User: The target is AsIV-cont00015-ORF1 from Apophua simplicipes ichnovirus: MYCVVDVLGFKQSGKEFVLKEFAMVTIDVKTVKHLEFVVKPPYPFNSLLKEYQYINSRLTRNVHGISWDSGTIPYEESKLYIRELLKKVHTIYVRGSEKRVWLRSLLNFSVQVVDLKKLECPSARELKKVSELHMCI

The starting nanobody, numbered sequentially along the chain: EVQLVESGGGLVQPGGSLRLSCVGSGRNVGSYDRGWYRQAPGQEPEFLARIFDDDLIVYADSVKGRFTISRDLAKSTVYLQMDYLKPEDTAVYYCNARILRRNPEAWGQGTQVTVSS

Here is the predicted structure of the unmutated complex.
């Protein structure tokens, strides 16, 4: 069993990633499952340094369209949930080294996390569907 | 539209056990994930455990190994078994129900747990 993970989010001091949206597609022999959710912020927007308030406002407006204040699952609960979702997955695929590093830092167990950019895949858009992943791998 | 009623709180000595119950009612109550939080006076609410509709279970590190969440689908009831209780477990315990992708969420009224000799 393997899965493809993607995340969107914000930045905070120390260039740390702040998760906002988590998505995964799990691929097994006969089944494909998907899961997506938006995470509540860990603290108020105005507690960020002004530099990061500016950066994150631009991320909302120009990049992913998700507001800081949105979300349904509390931030700390979401980390525990993601760990349980991924606990028995053999291999996790992400696109981009930053997402791979962030995911490795979140997980407290050994699992293979592969950056799809390192597989020399010909198309950056191919992972919108599960069938496209099979063509890349 | 979902209502939750907690019960099973009370006074217990250190090292003792309690089982909390959360009875749910209302439209589509079976589709909700259910969890437990607790809050002591003057502190932020603390997540304890959640059971999802596919039986995935998540525990906070602070209670893992001492607390066990379970459910009885026929009774629309979720339980929190609390073992090896400590004075720092003293709090009001709240049941919470949520659908992951959307609001609203529901909260019970809370049940007091006091761990004291």
């Amino acid at each position: 069993m393997y899965c493809v993970v993607d995340v969107l989010g914000f930045k905070q001091s120390g260039k740390e990633f702040v998760l906002k949206e988590f998505a995964m597609v799990t691929i097994d022999v006969k089944t494909v499952k998907h899961l997506e959710f938006v995470v509540k912020p860990p603290y108020p927007f105005n507690s960020l340094l002004k530099e990061y308030q500016y950066i994150n406002s631009r991320l909302t407006r120009n990049v992913h369209g998700i507001s800081w204040d949105s979300g349904t699952i509390p931030y700390e609960e979401s980390k525990l949930y993601i760990r349980e979702l991924l606990k028995k997955v053999h291999t996790i695929y992400v696109r981009g080294s930053e997402k791979r590093v962030w995911l490795r830092s979140l997980l407290n167990f050994s699992v293979q996390v592969v950056d799809l950019k390192k597989l020399e895949c010909p198309s950056a858009r191919e992972l919108k569907k599960v069938s496209e992943l099979h063509m890349c791998i | 539209e979902v209502q939750l009623v907690e019960s099973g709180g009370g006074l217990v000595q250190p090292g003792g056990s309690l089982r909390l119950s959360c009875v749910g009612s209302g439209r589509n109550v079976g589709s909700y994930d259910r969890g437990w939080y607790r809050q002591a006076p003057g502190q932020e609410p603390e997540f304890l455990a959640r059971i999802f509709d596919d039986d995935l279970i998540v525990y906070a590190d602070s209670v893992k190994g001492r607390f066990t969440i379970s459910r009885d689908l026929a009774k629309s009831t979720v339980y929190l078994q609390m073992d090896y209780l400590k004075p720092e477990d003293t709090a009001v315990y709240y049941c919470n129900a949520r659908i992951l992708r959307r609001n609203p969420e529901a909260w019970g009224q809370g049940t007091q747990v006091t761990v004291s000799s």

Advisor: The structures and binding effects discussed here are plausible, but all are computed rather than measured.

User: What does R101L/N103D do to the nanobody?

Advisor: It is predicted to weaken binding greatly. In the starting CDR3, R101 hydrogen-bonds to the backbone of target E36, while N103 only grazes target T72. Leucine's side chain cannot form such a bond, but the mutant has no reliable placement, so the cause is uncertain.

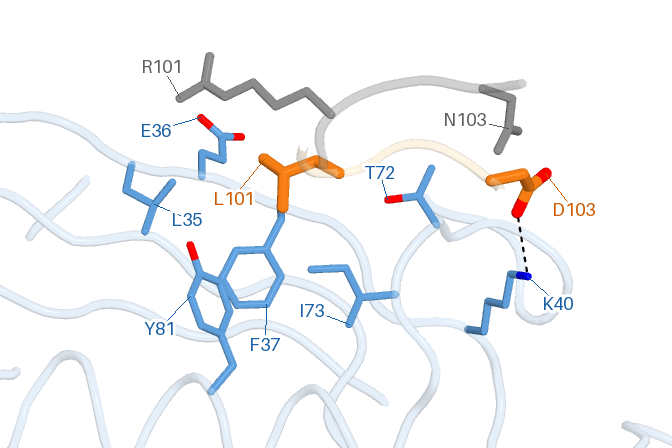
R101L/N103D near target E36, F37 and T72, with old side chains gray, new ones orange and target residues blue. Here and below, any dashes link polar atoms that lie close in one sampled model; the text counts only contacts that most of the models share.

User: Back on the starting design, what about L56K/I57L/Y59G/R102V?

Advisor: The modelled interaction gets much weaker, with no trustworthy pose. L56 in CDR2 originally rests against target Y81 and L85, a greasy helix surface that may suit lysine poorly. The other replaced residues make only glancing contact, though glycine could loosen the nanobody's backbone.

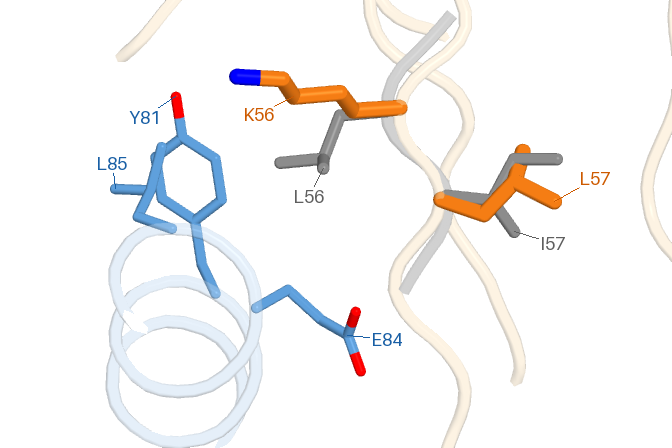
L56K and I57L laid onto the earlier pose, beside target Y81, E84 and L85.

User: And L100D/R102T?

Advisor: This pair is computed to be strongly unfavorable. The binder's L100 nestles against target F37, I73 and Y81, and its backbone hydrogen-bonds to target T72. The mutant cannot be placed with confidence, but burying a charged aspartate in that hydrophobic patch would plausibly be costly.

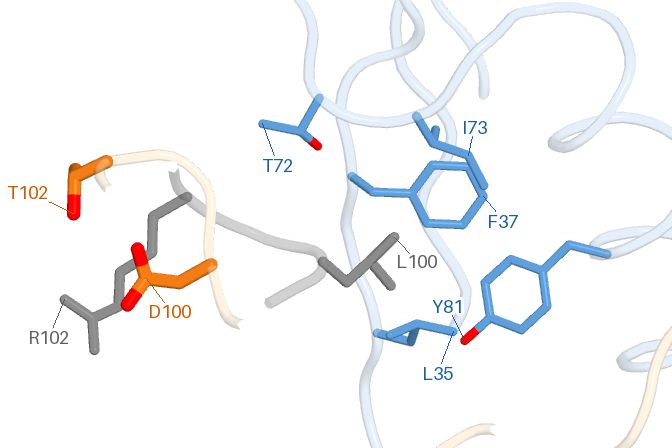
L100D and R102T overlaid on the earlier pose, near target F37, T72, I73 and Y81.

User: How does L56F/R98Y/L100Y/R101N fare?

Advisor: Predicted binding weakens sharply, and no dependable pose emerges. The binder's R98 normally lies against target I73 and forms a salt bridge with target E77. Tyrosine removes that charge, while larger rings at binder positions 56 and 100 may crowd surfaces that leucine fits.

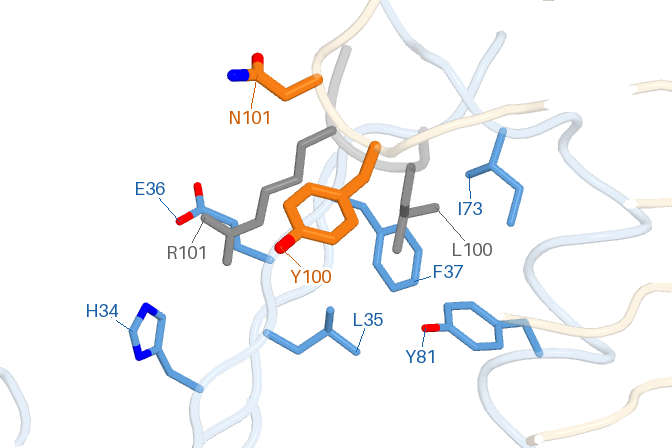
L100Y and R101N laid onto the earlier pose, near target E36, F37, I73 and Y81.

User: What happens with R50E/R98I/L100S/R101Y?

Advisor: The modelled interaction becomes far weaker. Binder R50, in CDR2, and R98 both pair with target E77; this mutant removes both and puts a negative charge in place of one. Repulsion is a reasonable guess, as is lost packing at binder position 100, but the pose is too uncertain to tell.

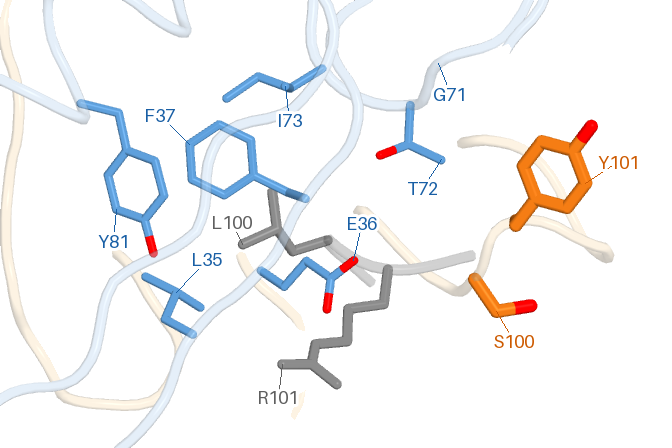
R101Y and L100S overlaid on the earlier pose, near target E36, F37, I73 and Y81.

User: What about D54N/I57V in CDR2?

Advisor: It is predicted to strengthen binding. Binder D54 has no stable contact, whereas N54, whose amide can donate a hydrogen bond, reaches the backbone of target H34. V57 gives up a faint contact with target E84. Binder R50 trades its salt bridge to target E77 for a hydrogen bond to target Y81, and packing shifts along that helix, so the gain has no single clear source. Both changes carry forward into the best design so far.

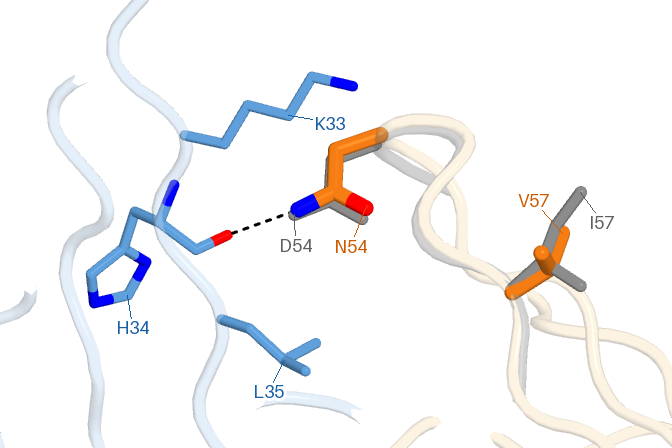
D54N and I57V, with the old binder laid onto the new pose, and target K33, H34 and L35.

User: Building on that, N54S/Y59R?

Advisor: The result is computed to be very unfavorable, without a credible pose. Serine may be too short to reach the backbone of target H34 as N54 does. Binder Y59 only skims target L80 and E84, but its replacement could matter too.

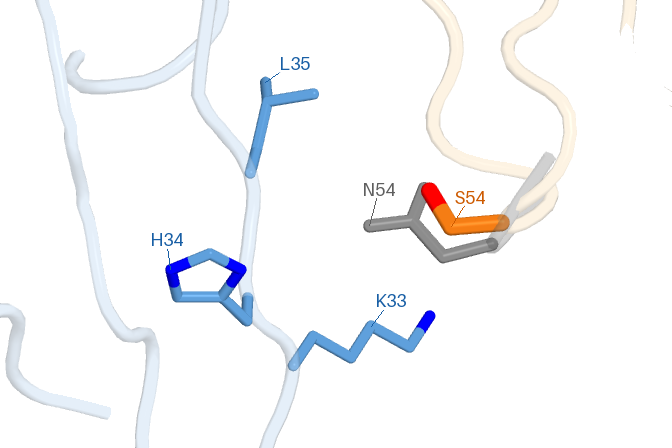
N54S beside target K33, H34 and L35.

User: And G30N/F52Y?

Advisor: The modelled interaction gets stronger. Binder F52 sits against target L35 and Y81; Y52 lies against I73 and Y81 and hydrogen-bonds to E77. The pose shifts: binder R50 regains its salt bridge and N54 now bonds to target Y81, while framework Y37 lets go of target E77. Position 30 in CDR1 makes no lasting contact either way, so the new hydroxyl is the likelier cause, though it is not tested alone. This becomes the best design so far.

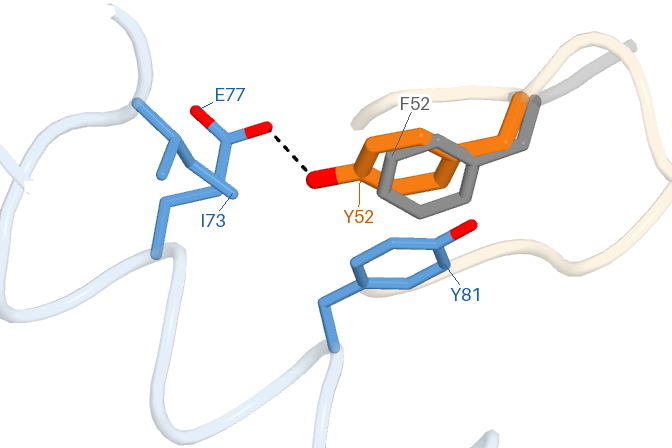
F52Y with the old binder laid onto the new pose, beside target I73, E77 and Y81.

User: What does Y52W/V57H do from there?

Advisor: It is predicted to weaken binding. W52 keeps contact with target Y81 but loses I73 and the bond to E77, and binder N54 loses its bond to target Y81. H57, like valine, merely brushes target E84. The bulkier ring, lacking a hydroxyl, probably fits less well.

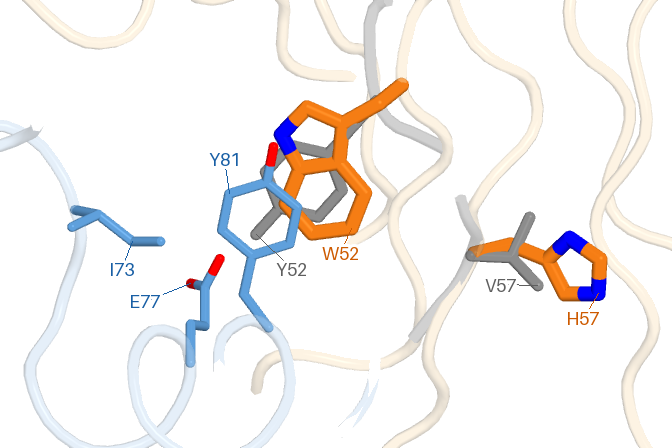
Y52W and V57H, shown with target I73, E77 and Y81.

User: How about R50N/Y52L/V58F/R102Q?

Advisor: A large weakening is predicted, and the mutant finds no convincing placement. It removes the groups through which binder R50 and Y52 hold target E77. Binder V58 also fits against target L80, Y81 and E84, where phenylalanine may be too big.

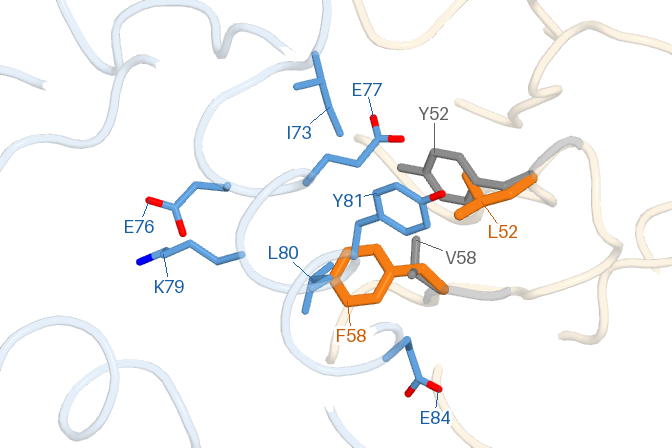
V58F and Y52L laid onto the earlier pose, near target E77, L80, Y81 and E84.

User: What about R101E/E105Y in CDR3?

Advisor: That is computed to be unfavorable. Binder E105 forms a salt bridge with target K40, which Y105 exchanges for a hydrogen bond to the backbone of target T72. E101 loses arginine's light touch on that threonine. Binder R98 also loses its salt bridge to target E77, suggesting that the new hydrogen bonding does not repay the lost charge pairs.

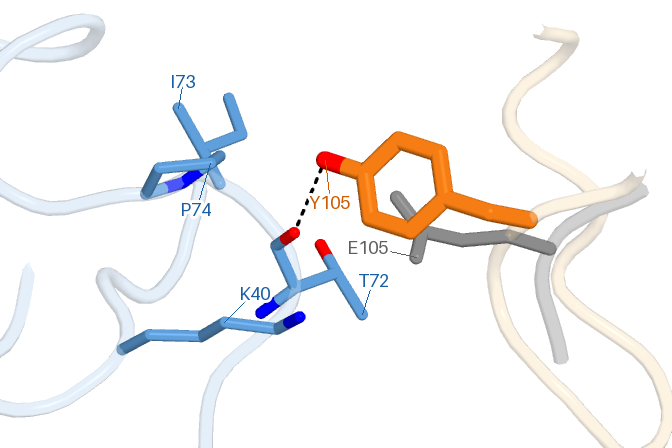
E105Y near target K40, T72, I73 and P74.

User: And L100I/E105Y?

Advisor: Here the modelled interaction gets much weaker. I100 keeps target F37 and the backbone bond to T72 but loses I73 and Y81, perhaps because isoleucine branches closer to the backbone. Y105 only grazes target K40, so that salt bridge is gone. A new one between binder K64 and target E84 apparently does not compensate.

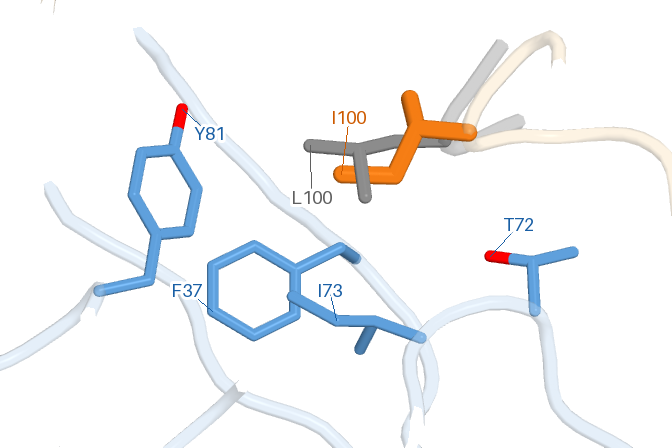
L100I beside target F37, T72, I73 and Y81.

User: What does Y52L/L100Y give?

Advisor: It is predicted to weaken binding severely, leaving no reliable pose. Binder Y52 and L100 both cover target I73 and Y81, yet their side chains seem not to be interchangeable. Leucine cannot hydrogen-bond to target E77, and tyrosine may be too large beside target F37.

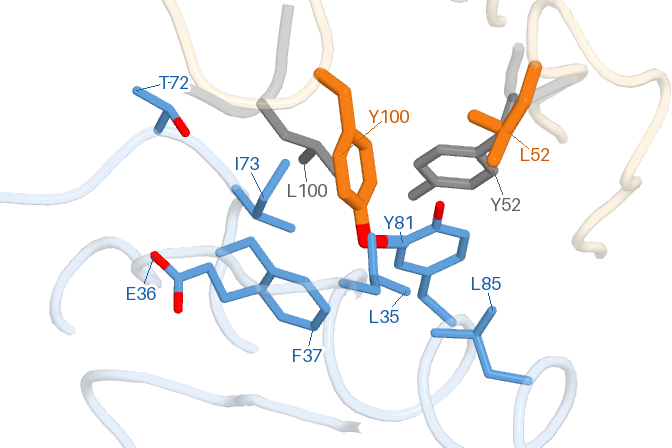
L100Y and Y52L near target F37, I73 and Y81.

User: And N54D/I99L/L100I/R102P?

Advisor: The modelled interaction weakens. Binder D54 loses asparagine's hydrogen bond to target Y81, and I100 again loses target I73 and Y81. P102 settles against target T72, while L99 stays peripheral. Thinner coverage of the hydrophobic patch and the missing bond may both contribute.

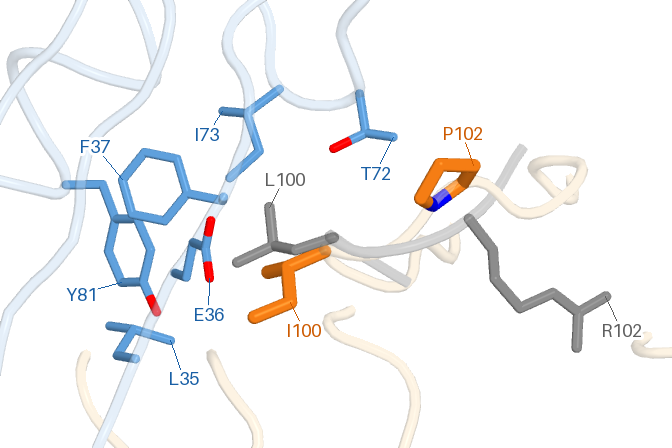
L100I and R102P near target F37, T72, I73 and Y81.

User: What about Y52Q/V57R?

Advisor: This mutant is computed to be highly unfavorable. Q52 still meets target Y81 but loses I73 and the bond to E77, and binder N54 loses its bond too. R57 hardly reaches target E84. Binder K64 pairs with that glutamate but also nears the like-charged target K87. Losing the tyrosine's contacts plausibly matters, although it may not explain so large a drop.

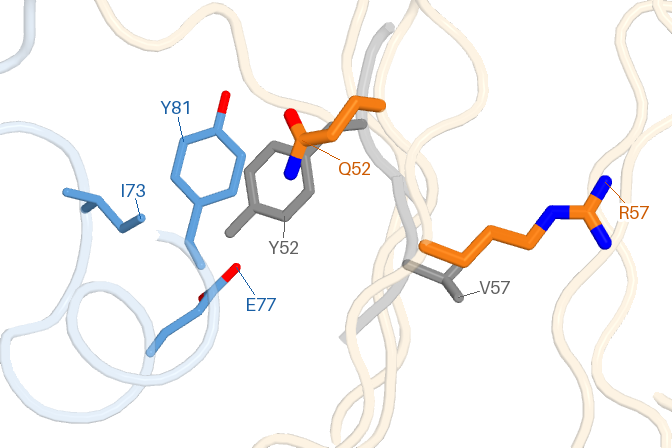
Y52Q and V57R, shown with target I73, E77 and Y81.

User: How does Y52E/Y59Q/I99V/L100P compare?

Advisor: Predicted binding is essentially unchanged, so the best design so far stays. E52 gives up target I73 and E77 but lies against Y81 and hydrogen-bonds to it. P100 loses steady contact, while binder R101 moves onto target L35 and F37; Q59 and V99 contribute little directly. The rearrangement may offset the losses, suggesting that binder Y52 and L100 are not the only way to cover this surface.

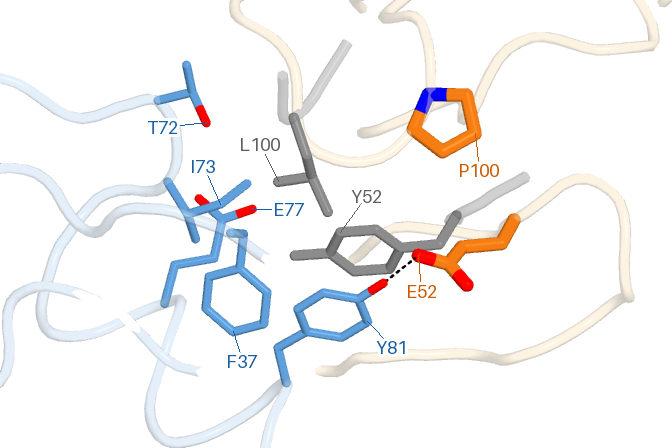
Y52E and L100P near target F37, I73, E77 and Y81.

User: What happens with D53V/L56V/I99N/R102T?

Advisor: The changes are computed to be favorable. V56 keeps target Y81 and E84 but no longer reaches L85. V53 makes no steady contact, and N99 and T102 only skim target T72, like their predecessors. The visible gain is at binder R98, which adds a hydrogen bond to the backbone of target T72 and rests against P74. The effect may be indirect, and no single change can be credited. All carry forward into the best design so far.

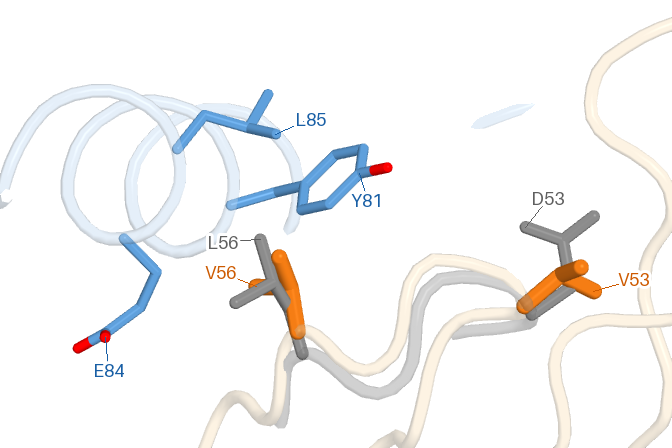
L56V and D53V, shown with target Y81, E84 and L85.

User: And R50Q/V56P/V58T/L100I on top of that?

Advisor: The modelled interaction gets far weaker. Neutral Q50 loses the salt bridge and scarcely meets target E77, P56 loses target E84, and T58 loses target Y81. Binder Y52 also releases target E77, and R98 loses its newly gained contacts. I100 keeps leucine's contacts here and adds target Y81, so the loosened grip on E77 is a likelier explanation.

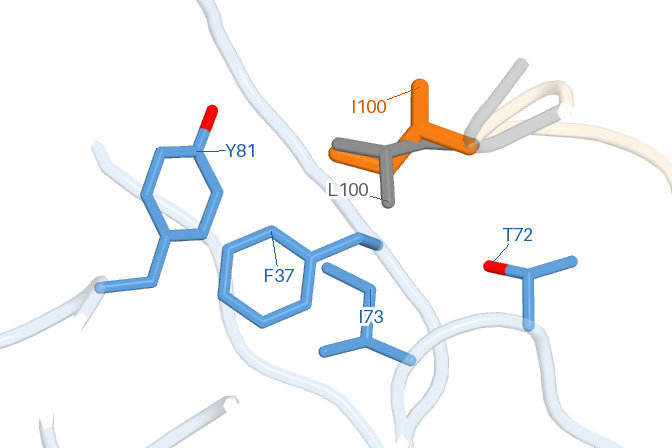
L100I beside target F37, T72, I73 and Y81.

User: Which design is best overall, and what does this target want?

Advisor: The best combines G30N/F52Y/D53V/D54N/L56V/I57V/I99N/R102T. It is predicted to bind much more strongly than the starting nanobody, with a confidently modelled interface.

Its sequence is: EVQLVESGGGLVQPGGSLRLSCVGSGRNVNSYDRGWYRQAPGQEPEFLARIYVNDVVVYADSVKGRFTISRDLAKSTVYLQMDYLKPEDTAVYYCNARNLRTNPEAWGQGTQVTVSS

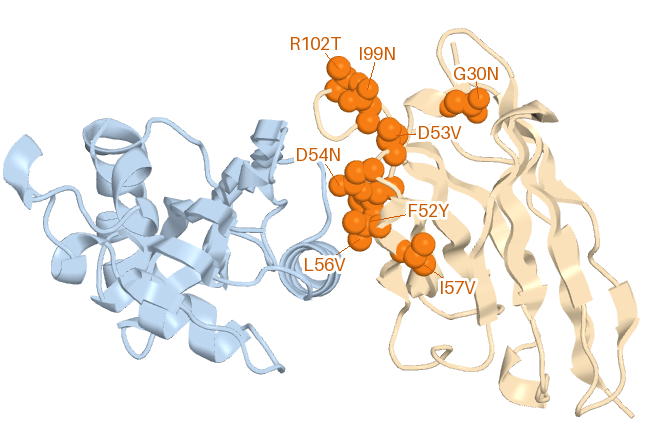
The final complex, with the target pale blue, the binder pale orange and side chains that differ from the start as orange spheres.

The predictions favor surrounding target E77 with positive charges from binder R50 and R98, a hydroxyl from Y52 and packing from framework F47. They favor compact hydrophobic side chains nearby: valines at binder positions 56 and 58 on the helix bearing target L80, Y81 and E84, and leucine at binder position 100 against target F37 and I73, with its backbone bonded to T72. At the edges, they favor an amide at binder position 54 for target Y81 and a negative charge at binder position 105 for target K40.

Because every mutant combines changes, the cautions are inferences. The predictions argue against removing either arginine facing target E77, giving up the salt bridge to target K40, or putting aspartate or a bulky ring at binder position 100. They also disfavor replacing binder Y52 or L100 unless other contacts make up the loss.